How does a binder grip a surface where charged side chains, which favor water, lie beside hydrophobic ones, which favor burial? Our target, a bacterial DUF1579 domain-containing protein, poses that problem to a nanobody. Every verdict on binding comes from assessing predicted structures, so poses and outcomes alike are computed rather than measured.

The target: MNEHRRVKPEVGSRDFDFEFGEWEVQHRTKRADGTWLEFSGTSVTRPTMDGMGNVEENRFHKPGGVTRGLALRTYDAKADLWAIWWVDGRDPHAALDPPVKGRFVEGVGTFYADNIVDGKTIRTRYIWSKITARTARWEQALSMDAGATWDTNWIMEFRRQ

The starting nanobody: QVQLVEYGGGSVQAGGYLRLSCVASGSLSFLRIVGWYRQAPGKERELVASISLDGITKYADSVKGRFTISRDNAKNTVYLQMNSLKPEDTAVYYCAAIDRFSPPEDYWGQGTQVTVSS

Modelled complex:
Amino acid sequence: MNEHRRVKPEVGSRDFDFEFGEWEVQHRTKRADGTWLEFSGTSVTRPTMDGMGNVEENRFHKPGGVTRGLALRTYDAKADLWAIWWVDGRDPHAALDPPVKGRFVEGVGTFYADNIVDGKTIRTRYIWSKITARTARWEQALSMDAGATWDTNWIMEFRRQ
Amino acid sequence: QVQLVEYGGGSVQAGGYLRLSCVASGSLSFLRIVGWYRQAPGKERELVASISLDGITKYADSVKGRFTISRDNAKNTVYLQMNSLKPEDTAVYYCAAIDRFSPPEDYWGQGTQVTVSS
Repeated sequence: MNEHRRVKPEVGSRDFDFEFGEWEVQHRTKRADGTWLEFSGTSVTRPTMDGMGNVEENRFHKPGGVTRGLALRTYDAKADLWAIWWVDGRDPHAALDPPVKGRFVEGVGTFYADNIVDGKTIRTRYIWSKITARTARWEQALSMDAGATWDTNWIMEFRRQ
Repeated sequence: QVQLVEYGGGSVQAGGYLRLSCVASGSLSFLRIVGWYRQAPGKERELVASISLDGITKYADSVKGRFTISRDNAKNTVYLQMNSLKPEDTAVYYCAAIDRFSPPEDYWGQGTQVTVSS
């Protein structure tokens, strides 16, 4: 019997290194009537905290003008876990929602957060996938039934500038 | 996923008052910010007042002390109480909102006319 040494988990602090730099982004967002809106934007991600975190600045190029959003990510090496906060530039002094938390497994990042709204749990899921040196995909979905079903309502297709 | 409908517009003499209502088709707890905007003929649309999910309010300088924004979550309604109205308050008033959980889209109502005669 050959028992290999235990495979150590990779240090996840570099999980978002693919996103560093400047990107063109094609957005698809789902309207209340179920139809999809497309618009373009840009994204710039820079490391912070000596690589234990990063900041992503988004610009959304919509017919009504440019709006902005900021993602802050931090890595907890002990837990092997990322946390991600979002700041909507249209409401810059809002209290932050609880962060989504998760990790990458085999090139796919999956992150969750729960929020209580009117006594019901709304679960948010982010997925990062299809990651190459020059492309990536991100999507958000909501679940109203504790993860039994998911409604994807926002997709970002990244292409490196 | 929210429809917004404005009510309460009309004509009033200067010094009068009106109360606008913005009724949402769903819970206000899904909205990060709800605001009132106005547009007079030939002018750009401007923010009048807004209220966040946390209850933080903002007012344009031109309406501070005269207008009050408030929310009633049980009725899915945001109000704009407009006191000491002036002819320069004449405009179409729009309710608009930012969704908390949906993509970066703004939702807008159809608008309600407010006319203040001297």

Numbering runs sequentially along each chain, without an antibody scheme. Each trial makes swaps in the nanobody's parent sequence, the best design so far.

Will F30L/I98P let the binder engage the target more strongly? No, less strongly, the prediction says. In CDR1, F30 rests against target V117 and I122, while the smaller leucine finds no stable contact. In CDR3, proline still lies against target R90, as isoleucine does, but restricts the backbone. Either swap could be responsible.

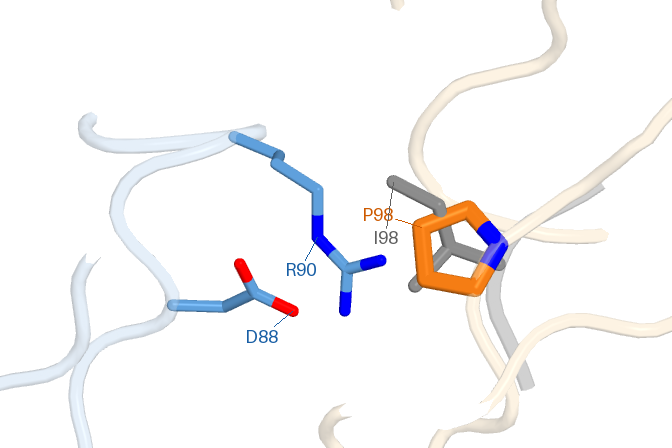
I98P beside target D88 and R90, with the old side chain gray, the new one orange and target residues blue. The close-ups each come from a single predicted structure, whose polar contacts are dashed; the text counts only contacts that most of the models share.

Does F30L/I98P/E105K bring about stronger predicted binding? No, it weakens greatly. Binder E105, in CDR3, forms a salt bridge with target R31 and a backbone hydrogen bond to R90. Lysine trades both for a hydrogen bond to the backbone of target K30. Only this swap differs from the previous trial, so the deeper loss may reflect placing positive charge among the target's basic residues.

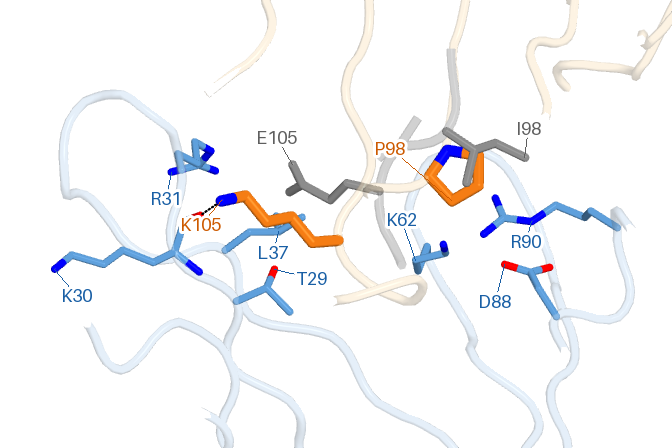
E105K and I98P with target T29, K30, R31, K62, D88 and R90.

Is the S102G variant a stronger binder than the parent sequence? Yes, it is predicted to be stronger, and it becomes the parent sequence. This CDR3 serine only grazes target N153, and glycine only grazes Q140 and N153. Elsewhere, binder E105 gains a salt bridge to target K62, so glycine's backbone freedom may help the loop settle.

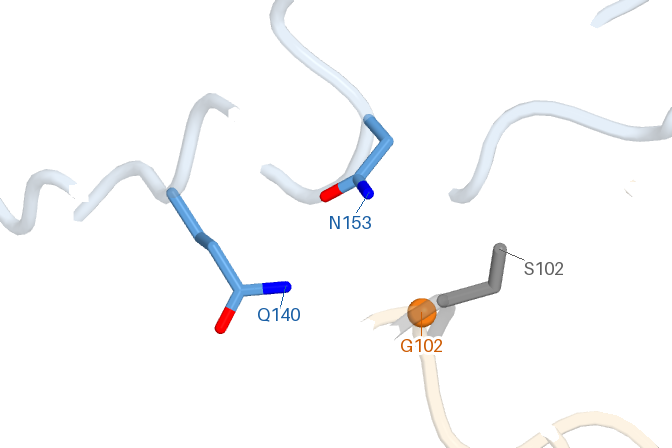
S102G near target Q140 and N153.

Would you say I33L/D54E/E105I pushes predicted affinity up or down? Up, and all three swaps carry forward. In CDR1, leucine keeps isoleucine's contact with target D91. In CDR2, the longer glutamate rests on target A95, which aspartate scarcely reaches. I105 gives up the salt bridge to target K62 and the hydrogen bond to T29, but still lies against T29 and bonds to R90 through its backbone. No single swap can take the credit, though position 105 apparently needs no charge.

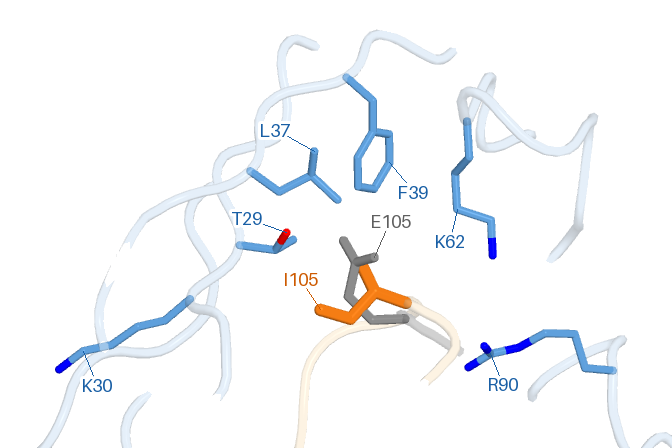
E105I among target T29, L37, F39, K62 and R90.

Will G102A/I105K strengthen the binder's hold? No, the modelled hold is far weaker. Alanine meets target W86 and Y126, rather than glycine's neighbors Q140, N153 and W154, suggesting that CDR3 has shifted. K105 loses the backbone bond to target R90 and again bonds to the backbone of K30. Both lysine variants fare badly, although here the added methyl group at 102 may share the blame.

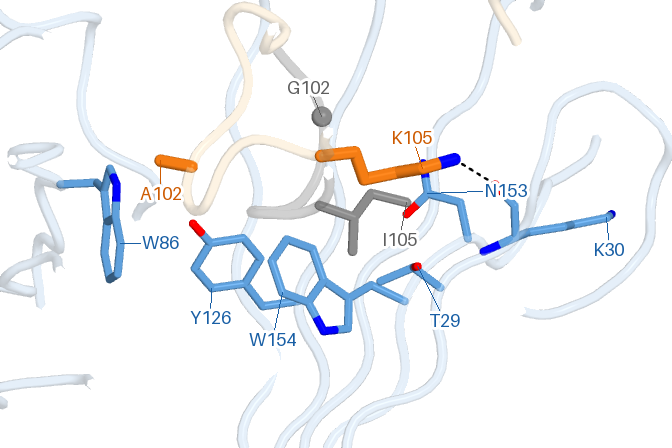
I105K and G102A with target T29, K30, W86, Y126, N153 and W154, the old binder overlaid on the new pose.

Does S29Y/P104G lead to stronger binding? No, predicted binding falls sharply. In CDR1, tyrosine lies against target V117 and D118 but loses serine's hydrogen bond to D118, and binder S27 loses its own. In CDR3, glycine keeps the backbone bond to target K62 and adds one to R90, but lacks the proline ring that nestles against F60 and W154. Either loss could matter.

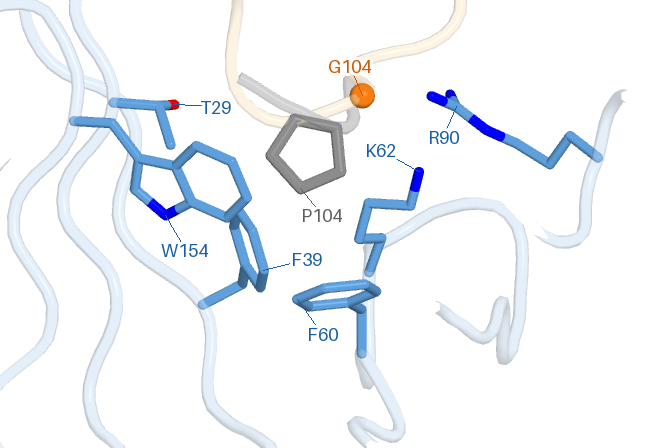
P104G with target F39, F60, K62, R90 and W154.

Is the I98T variant a stronger binder? No, it is computed to be weaker. Threonine stays against target R90 and even adds a hydrogen bond to it. However, binder F101 and I105 lose their backbone bonds to target N153 and R90, respectively. Isoleucine's larger nonpolar surface may seat the loop better along the arginine's side chain.

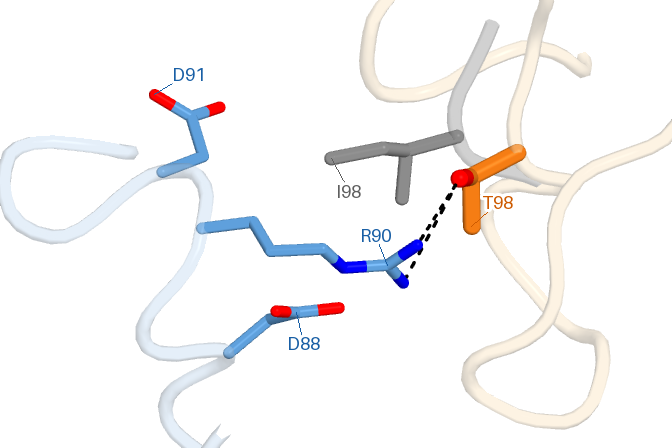
I98T beside target D88, R90 and D91.

Which way does S27T/E54R/P103I push affinity? Down, by prediction. In CDR1, threonine preserves the hydrogen bond to target D118, while R54 loses glutamate's contact with target A95. At 103 in CDR3, isoleucine keeps target T29 and N153 and gains a backbone bond to R90, but loses W154. Binder F101 also slips away from target N115 and V117, perhaps because the proline helps shape the loop, though the swaps are not tested separately.

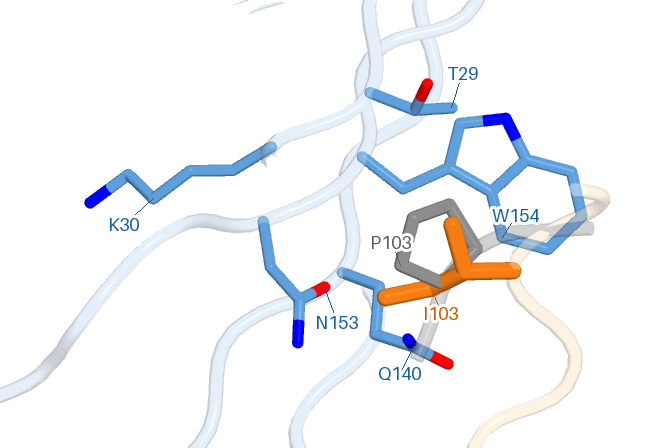
P103I with target T29, Q140, N153 and W154.

Will R100N/F101L let the binder engage more strongly? No, predicted engagement is far weaker. In CDR3, the short, neutral asparagine cannot replace arginine's salt bridge to target D97. F101 fills a patch formed by target N115, V117, I122 and L142, whereas leucine reaches only N115 and I122 and loses the backbone bond to N153. Charge pairing and hydrophobic burial shrink together, so we cannot divide the cost.

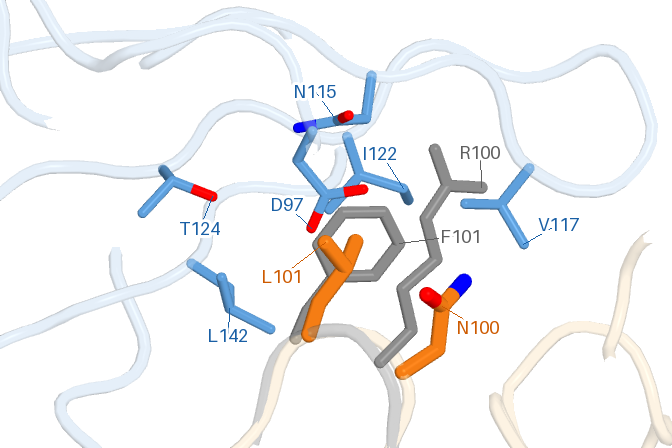
F101L and R100N with target D97, N115, V117, I122 and L142.

Does F30G/L33I bring about stronger binding? Yes, stronger binding is predicted, and this becomes the parent sequence. Position 33 returns to isoleucine, still touching target D91. Glycine gives up the ring's contacts with target V117 and I122, merely brushing V117, and binder S29 loses its bond to target D118. Meanwhile, framework Q1 gains contact with target K30, and Q3 bonds to the backbone of target A32. A more flexible CDR1 may let the binder reseat itself, although F30G is never tried alone.

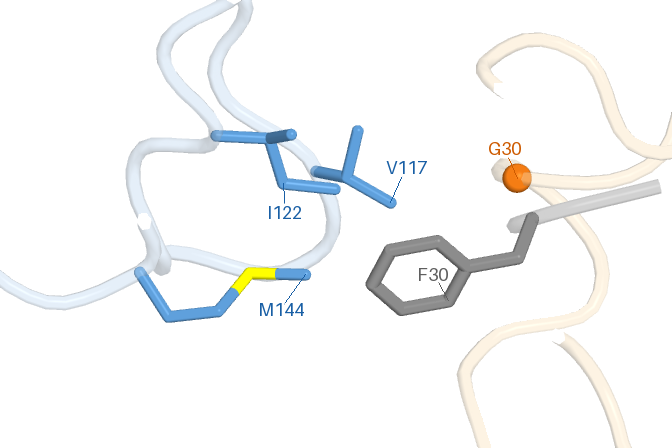
F30G near target V117, I122 and M144.

Is the R32K/F101Y/I105T variant stronger than the parent sequence? No, it is predicted to be far weaker, and its pose is too uncertain to read. In the parent sequence, R32 of CDR1 pairs with target D97, F101 occupies its largely hydrophobic patch, and I105 lies against target T29 and F39. Lysine changes the geometry of the charge, and the other swaps bring hydroxyls to nonpolar contacts, but the cause remains open.

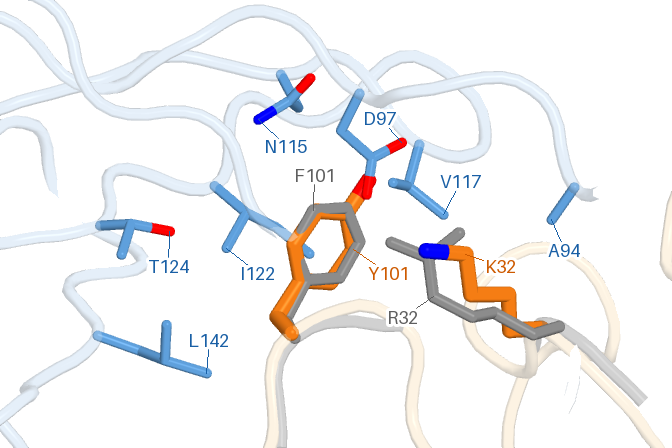
F101Y and R32K with target D97, N115, V117, I122 and L142.

Does I98T, made in the current parent sequence, push affinity up or down? Far down, in the model. Threonine again keeps contact with target R90 and adds a hydrogen bond. This time binder Q1 loses target R31 and D151, and Q3 loses target A32. Seen alone in two backgrounds, the swap suggests that an extra hydrogen bond need not repay lost nonpolar bulk.

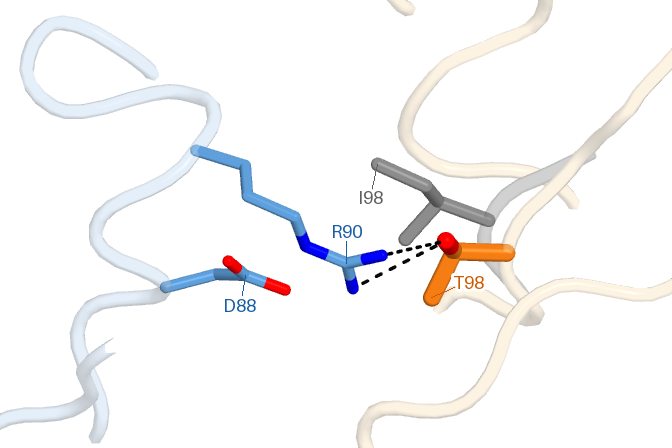
I98T beside target D88 and R90.

Will L28I/I98T/D99P tighten the binder's grip? No, the predicted grip is much weaker. In CDR1, L28 has no lasting target contact, and isoleucine only skims target D118. Neither aspartate nor proline at CDR3 position 99 holds the target, and T98 touches target R90 without a hydrogen bond. Since I98T alone costs heavily, we learn little about its companions.

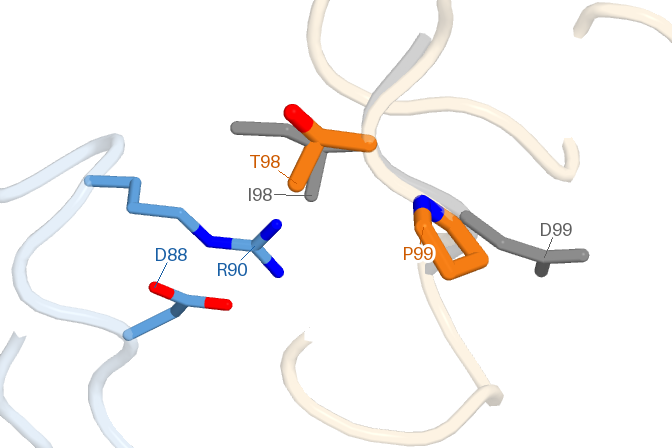
I98T and D99P near target D88 and R90.

Does L28I by itself produce stronger binding? No, computed binding weakens. Neither side chain makes a lasting target contact, so direct contacts offer no explanation. Binder Q1 and Q3 do lose bonds to target D151 and A32, and branching nearer the backbone may alter how CDR1 sits.

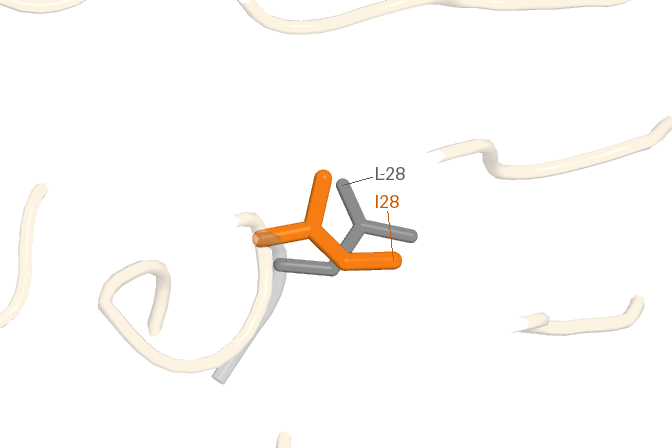
L28I, with no target residue close enough to draw.

Is the I56S/I98T variant a stronger binder? No, it is predicted to be much weaker. Position 56, in CDR2, stays clear of steady target contact with either side chain. T98 again hydrogen-bonds to target R90, while binder Q1 loses target K30, R31 and D151. The result resembles I98T alone, leaving the effect of I56S unclear.

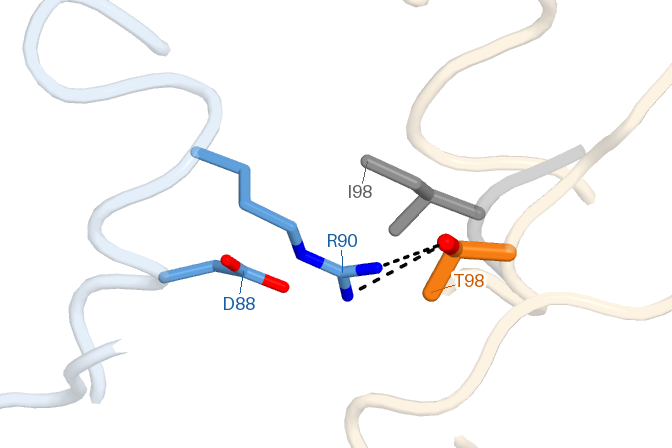
I98T next to target D88 and R90.

The best design overall carries F30G/D54E/S102G/E105I. It is predicted to bind far better than the starting nanobody, with a confidently modelled interface.

Its sequence: QVQLVEYGGGSVQAGGYLRLSCVASGSLSGLRIVGWYRQAPGKERELVASISLEGITKYADSVKGRFTISRDNAKNTVYLQMNSLKPEDTAVYYCAAIDRFGPPIDYWGQGTQVTVSS

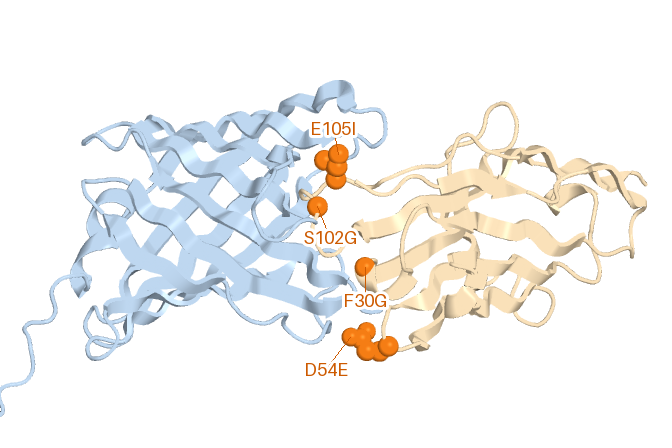
The final complex, with the target pale blue, the binder pale orange and side chains that differ from the start as orange spheres.

So what does this target want? The predictions favor an interface carried mainly by CDR3: phenylalanine at 101 for the patch around target V117, I122 and L142, prolines at 103 and 104 against target W154, and isoleucines at 98 and 105 against target R90 and F39, respectively. Around this core, the favored design pairs R32 and R100 with target D97, D106 with target R90, and the hydroxyl of S27 with target D118, while Q1, Q3 and Y107 hold the target's K30 to A32 stretch. Many of these preferences rest on combined swaps or on contacts alone.

The predictions also favor glycine at 102, probably for flexibility, and glycine at 30 and glutamate at 54 in the combinations tried. They disfavor threonine at 98, isoleucine at 28 and, less cleanly, lysine at 105 or changes that strip contacts from positions 100, 101, 103 and 104.